A binder to this face of the CRISPR-associated endoribonuclease Cas2 had to cover the aliphatic and aromatic side chains of several β-strands while accommodating the charged residues among them. Burying hydrocarbon is generally favorable, but burying a charge is costly unless a polar partner replaces the lost water.

The target sequence was: MFVILVYDVKAKRNNKILKTCRKYLRHVQKSVFEGNLTEAKLKRLKNELKKISNEKEDSIIIYRFETLKYSSKEVLGTYEEDSVFL

The starting nanobody was: QVQLQESGGGLVQPGGSLRLSCAASGFTIYDYGMSWVRQAPGEGREWVSYIRSGENITYYARSVKGRFTIARDNVKNTLYLLMDSLKSDDTAVYYCARFDIDTKRLKVTLHWGQGTQVTVSS

Here is the predicted structure of the unmutated complex.
Amino acid sequence: MFVILVYDVKAKRNNKILKTCRKYLRHVQKSVFEGNLTEAKLKRLKNELKKISNEKEDSIIIYRFETLKYSSKEVLGTYEEDSVFL
Amino acid sequence: QVQLQESGGGLVQPGGSLRLSCAASGFTIYDYGMSWVRQAPGEGREWVSYIRSGENITYYARSVKGRFTIARDNVKNTLYLLMDSLKSDDTAVYYCARFDIDTKRLKVTLHWGQGTQVTVSS
């Protein structure tokens, strides 16, 4: 599946989040990563990000583009959602 | 105004080929991540392919990998989808889309064209 990952995290955790994302995805621009992942690799990435992020302070959004029917969005941490969809 | 106009759809036989075009106006196609998305009758939209802003890095859905090629012509400001070995399952309306990434709001939104019909008859 193709994913776009965007985040807004506290400066003290930024380097760890960036290095973790680079293990799985390609850095496109400030706080934006993209690439192909398997479900297993995406699960692994999410678990690593949960360990190093702060649920109350950080926001990590993963946009999934799948072959079966549609795009979906996964939220790690806090995020105020608008009604705009992929 | 941002506008995307798809063309090149039509009726083809299984195993046939088509080239879809998406003429962009109001923005420079090189500066944005661009995609093809399709919608079969009675189905949700399915992502097909993506090309990265500023680079020729491409990604494909597994269902089309090896058969479809996304490309762009920066002089004509046009996105292409080259489709080979077409199957009946490829019958859909094909949309061109521009990816807008707002890093402050953490939003990815797509600007869509009107679509072009591809019909693969068995």

All structures and outcomes here were computed predictions, and none was measured in a laboratory. Residues are numbered sequentially along each chain, not by an antibody scheme. Each mutant of the nanobody was made from, and compared with, the current lead, initially the starting design.

The first mutation, Y50→K in CDR2, replaced a tyrosine that lay against target F2 and hydrogen-bonded to target E34. The mutant ranked worse and could not be placed reliably on Cas2. Although lysine can pair with glutamate, it probably made a poor substitute for the ring against F2.

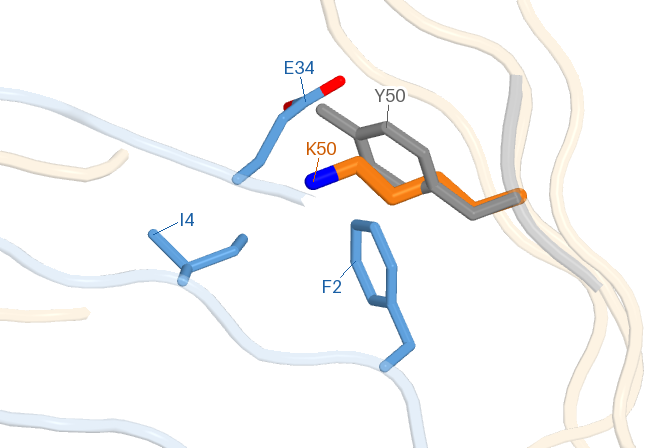
Y50→K is shown near target F2, I4 and E34, with the old side chain gray, the new one orange and target residues blue. Each close-up shows one of several predicted models, with close polar atoms joined by dashes; the text counts only contacts that most of the models share.

Y59→H came together with K107→N. Y59, in CDR2, covered target F2, G35 and N36, while K107, in CDR3, only grazed target Y63 and Y79. This mutant scored far below the current lead, with no dependable binding geometry. The smaller, more polar histidine may have weakened the packing, but neither mutation was isolated.

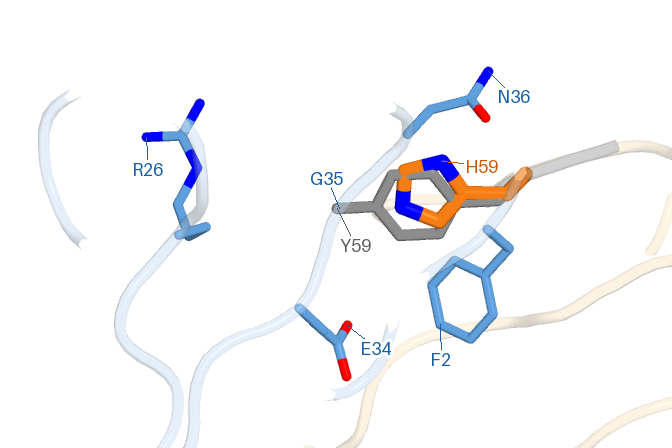
Y59→H is shown with target F2, G35 and N36.

T103→D and K107→F altered CDR3 residues that brushed the target, the former at Q29, K30 and V32, the latter at Y63 and Y79. Predicted binding was far weaker, and the nanobody's position became uncertain. Such light original contacts did not explain the loss.

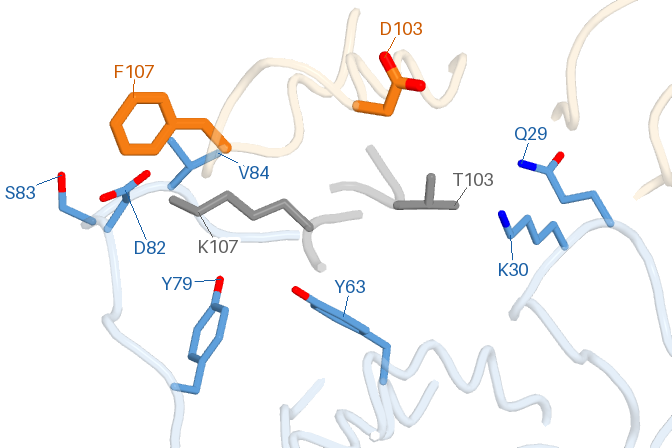
T103→D and K107→F appear beside target Q29, K30, Y63 and Y79.

R52→K was combined with K107→Y, again at that lightly contacting position. R52, in CDR2, formed a salt bridge with target E34 but also pressed against the like-charged target R26. The pair ranked far worse and gave no trustworthy complex. Lysine retained the positive charge, though either mutation could have caused the decline.

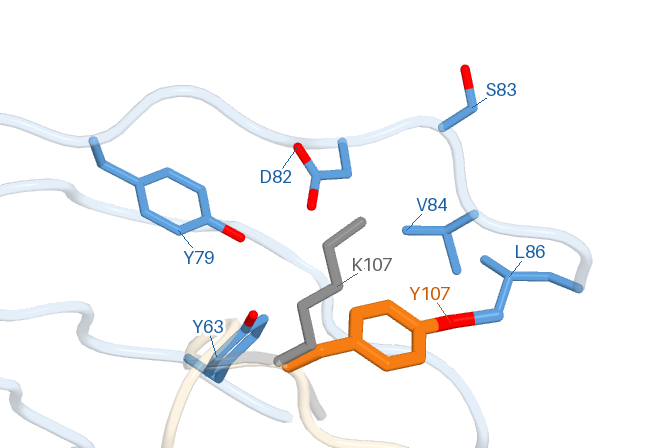
K107→Y is shown near target Y63, Y79 and D82.

R52→A removed both the salt bridge to target E34 and the charge beside target R26. The mutant was predicted to bind better and became the current lead. Alanine scarcely reached either residue, but binder E55 now formed a salt bridge with R26, and binder I57 packed against it. Relieving repulsion and making room for these neighbors apparently outweighed the lost ion pair.

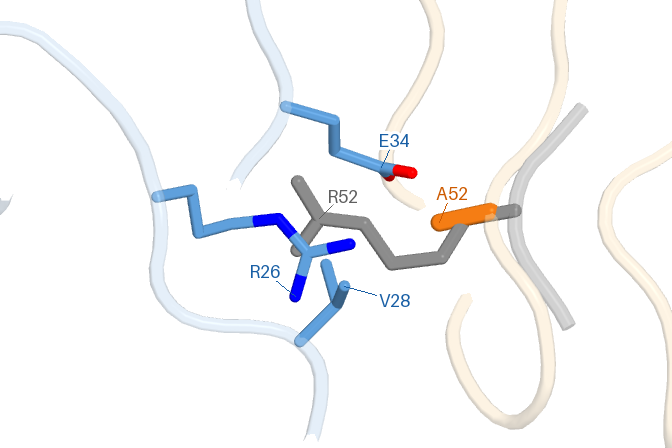
R52→A is shown with target R26, V28 and E34.

In CDR3, I101→L changed a contact with target V32, while L106→F enlarged a residue nestled among target V6, Y7, D8, S59, I61 and Y79. The modelled interaction became far weaker, with no well-defined arrangement. Phenylalanine may have been too bulky for that hollow, although the altered branching at binder position 101 could also have mattered.

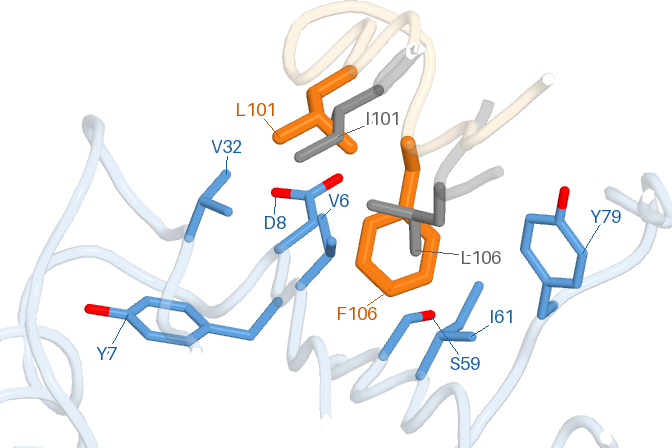
I101→L and L106→F appear among target V6, Y7, D8, V32 and I61.

E55→R reversed the charge that paired with target R26, and the accompanying L106→P replaced the leucine in the hollow, whose backbone hydrogen-bonded to target Y63. This mutant ranked worse. The nanobody shifted, R55 lay near R26, and proline stayed in the hollow but lost the Y63 bond and contact with target Y79. Charge repulsion was a plausible cause, though it was not tested separately.

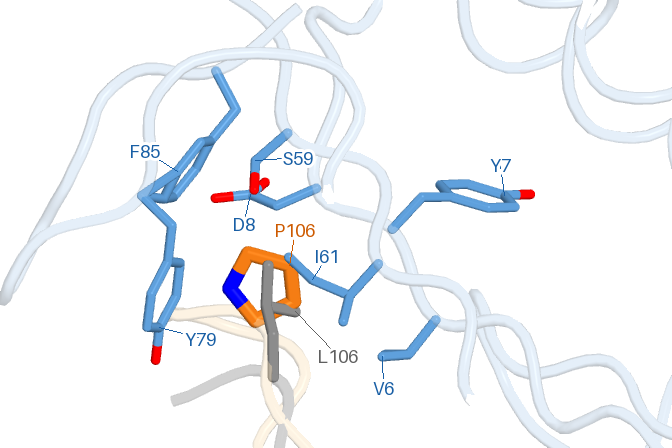
L106→P is shown with target V6, Y7, D8, S59, I61 and Y79.

V108→I lengthened a CDR3 residue that touched target I4 and Y63 and made a backbone hydrogen bond to the latter. The ranking was essentially unchanged, so valine stayed. Isoleucine kept the packing without the hydrogen bond, while framework E43 gained a salt bridge to target K69. These changes may have offset each other.

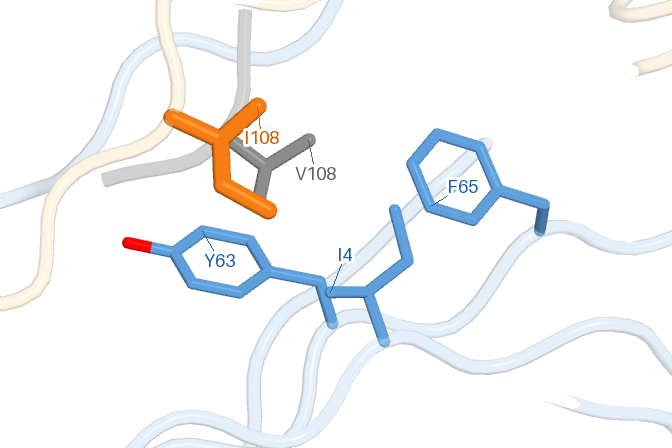
V108→I appears beside target I4, Y63 and F65.

I101→A shortened the side chain resting on target V32. The mutant was predicted to bind far more weakly, and no reliable placement emerged. This single mutation suggested that hydrophobic bulk here mattered more than the modest contact implied.

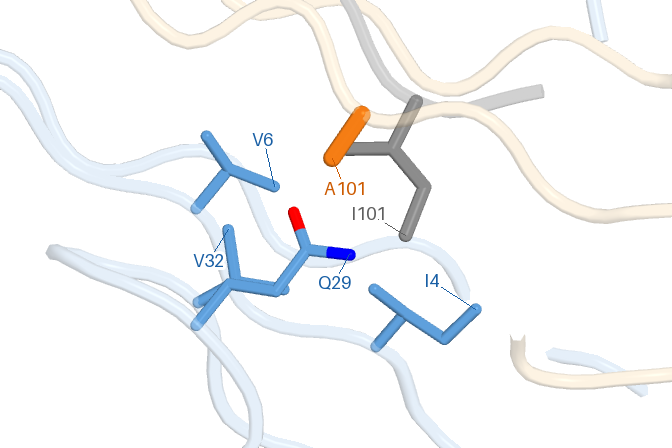
I101→A is shown near target I4, V6, Q29 and V32.

L106→T introduced a smaller, polar residue into the hollow around target V6 and I61. It scored below the current lead. Threonine hydrogen-bonded to target S59 but no longer packed against I61 or Y79, and the backbone bond to Y63 disappeared. The new polar contact probably did not repay the lost nonpolar packing.

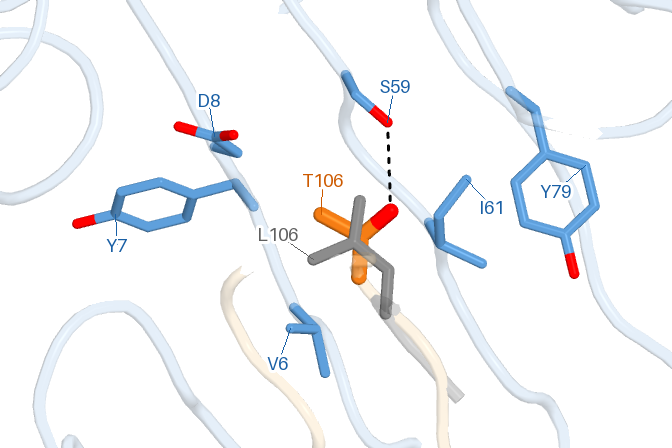
L106→T is shown among target V6, D8, S59, I61 and Y79.

R105→K and K107→F were made together in CDR3. R105 had a backbone hydrogen bond to target Y79, and K107 skimmed target Y63 and Y79. The modelled interaction weakened. K105 held no persistent contact, and F107 remained peripheral, so the pair seemed to surrender an interaction without adding useful packing.

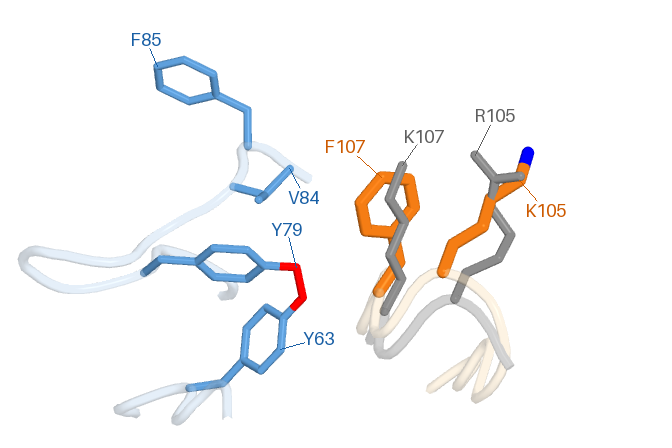
R105→K and K107→F appear near target Y63, Y79, V84 and F85.

A52→S and S53→M changed adjacent CDR2 residues: the alanine just reached target R26 and E34, and the serine had no consistent partner. The mutant ranked better, and both mutations were carried forward. S52 hydrogen-bonded to E34, binder Y59 gained contact with E34, and M53 lightly touched target Q29. A small, neutral hydroxyl plausibly satisfied the glutamate without repelling R26, although methionine may have contributed.

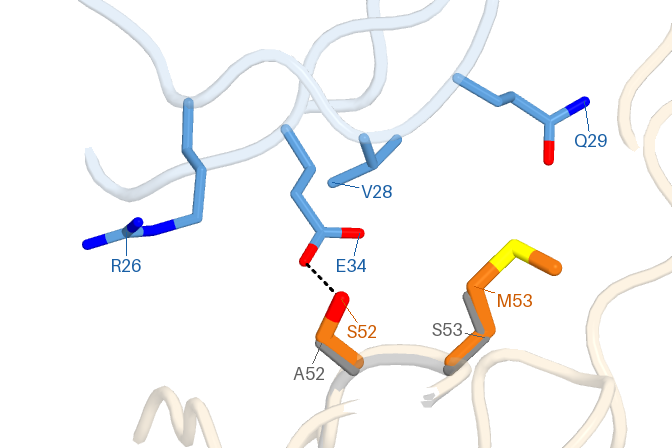
A52→S and S53→M are shown with target R26, V28, Q29 and E34.

Y59→I removed the ring now spanning target F2, E34, G35 and N36. The result scored far below the current lead. Isoleucine kept all these partners except E34, and binder S52 also lost its bond to E34. The tyrosine therefore appeared to support the neighboring polar contacts.

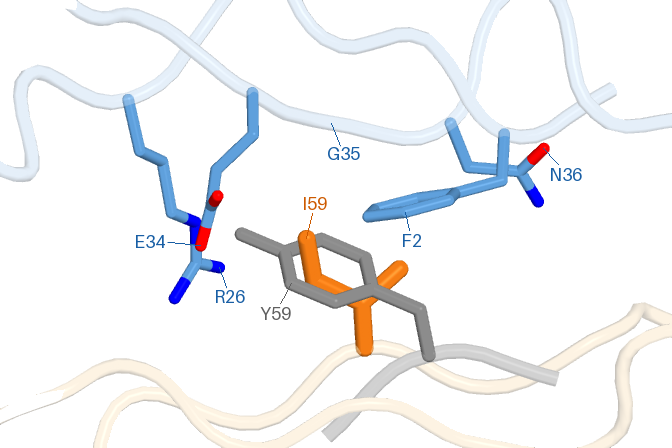
Y59→I appears beside target F2, E34, G35 and N36.

S52→D put a carboxylate in place of the hydroxyl bonded to target E34. Predicted binding became far worse, and the complex was too uncertain to interpret. Repulsion from E34 was the likely reason, despite the nearby positive charge of target R26.

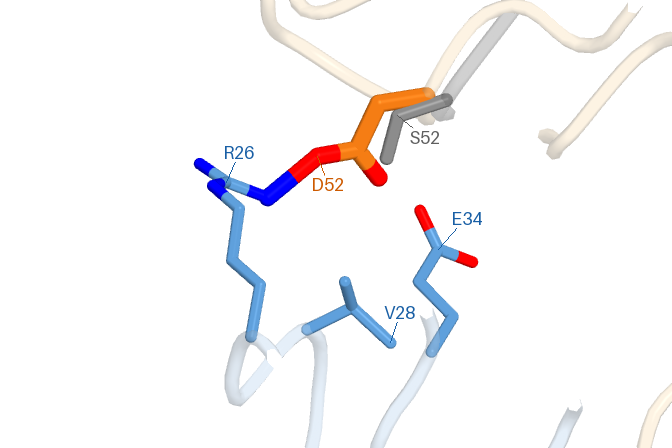
S52→D is shown near target R26, V28 and E34.

V108→L again replaced the valine lying against target I4 and Y63. Predicted to bind more tightly, this mutant became the current lead. Leucine left I4, kept both packing and the backbone bond with Y63, and reached target F65 and F85. Branching farther from the backbone probably suited this aromatic cluster. The salt bridge from binder E43 to target K69 also appeared, but it had accompanied isoleucine without a net gain.

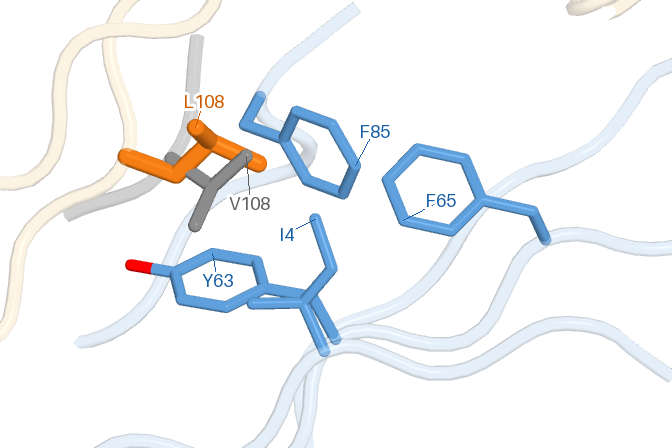
V108→L is shown with target I4, Y63, F65 and F85.

F99→H, at a CDR3 ring touching target I4 and F65, was paired with L106→P in the hollow. The mutant scored above the current lead and replaced it. H99 retained F65, while binder Y50 picked up I4. Proline preserved the packing in the hollow, including target I61, but lost the backbone bond to target Y63. It may have stiffened the loop favorably, yet it had also appeared in a losing pair, and neither mutation could be credited alone.

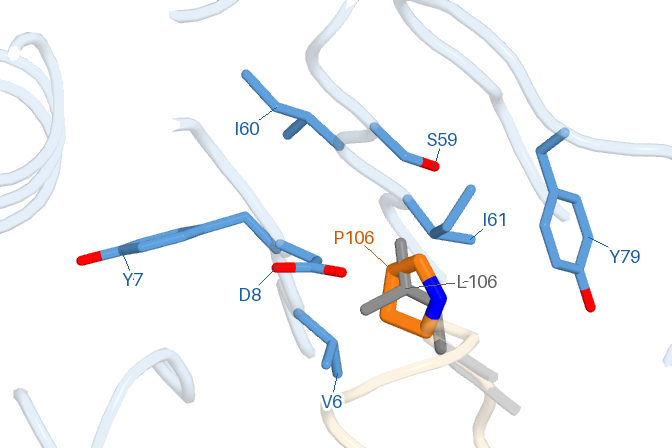
L106→P appears among target V6, Y7, D8, S59 and I61.

Y59→I was repeated in this background, where the tyrosine covered target F2, G35 and N36. It ranked worse. Isoleucine retained only F2, binder Y50 lost target I4, and binder S52 lost its hydrogen bonds to target R26 and E34. Again the ring seemed to hold its neighbors in position.

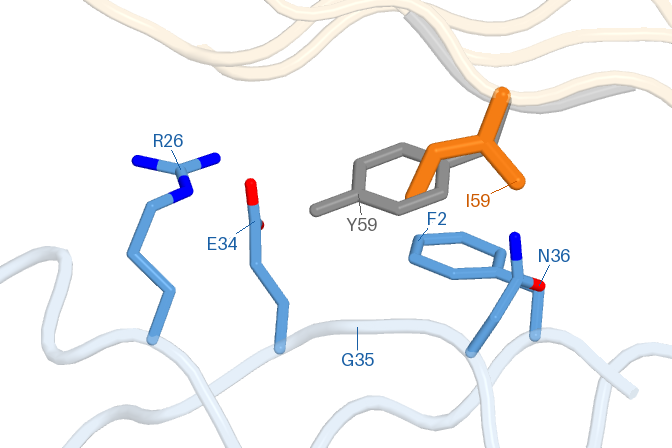
Y59→I is shown with target F2, R26, E34, G35 and N36.

Y50→R and H99→W replaced the tyrosine contacting target F2, I4 and E34 and the histidine against target F65. The modelled interaction grew far weaker, leaving no credible orientation. Loss of the tyrosine ring, crowding by tryptophan, or both could have been responsible.

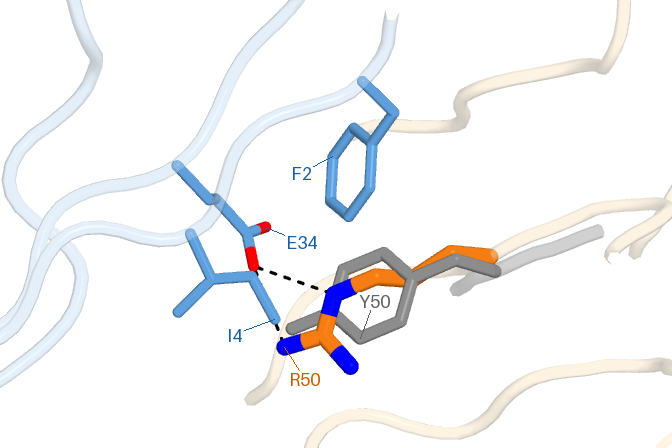
Y50→R appears beside target F2, I4 and E34.

The best design overall carried R52→S, S53→M, F99→H, L106→P and V108→L, and it ranked far better than the start, with a confidently predicted interface.

Its sequence was: QVQLQESGGGLVQPGGSLRLSCAASGFTIYDYGMSWVRQAPGEGREWVSYISMGENITYYARSVKGRFTIARDNVKNTLYLLMDSLKSDDTAVYYCARHDIDTKRPKLTLHWGQGTQVTVSS

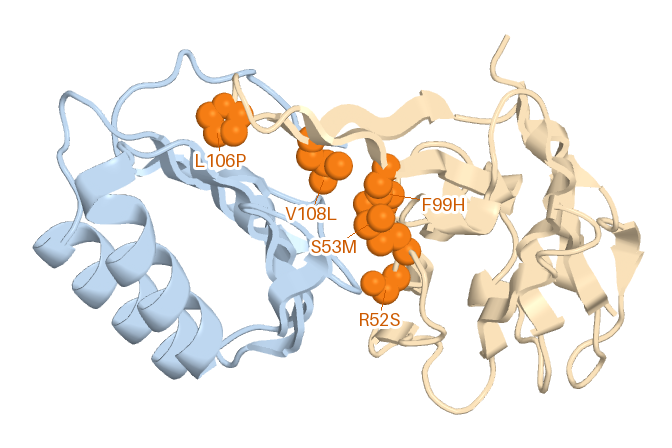
The final complex is shown with Cas2 pale blue, the nanobody pale orange and the side chains that differ from the start as orange spheres.

Taken together, the predictions favored aromatic side chains at binder positions 47, 50 and 59 around target F2, with Y50 also hydrogen-bonding to target E34. Beside target R26 and E34, they favored a small, neutral residue at binder position 52, serine in the best design, with binder E55 and I57 engaging R26. In CDR3, the preferred arrangement had isoleucine at 101 against target V6 and V32, a compact nonpolar residue at 106 reaching target I61, and leucine at 108 among target Y63, F65 and F85. Histidine at 99 covered target F65, though it was favored only as tested, alongside proline at 106.

The predictions disfavored a charge of either sign at binder position 52, replacement of the tyrosines at 50 and 59, truncation at 101 and threonine at 106. On the weaker evidence of paired mutations, they also discouraged a positive charge at 55, larger rings at 99 or 106, and replacement of binder K107.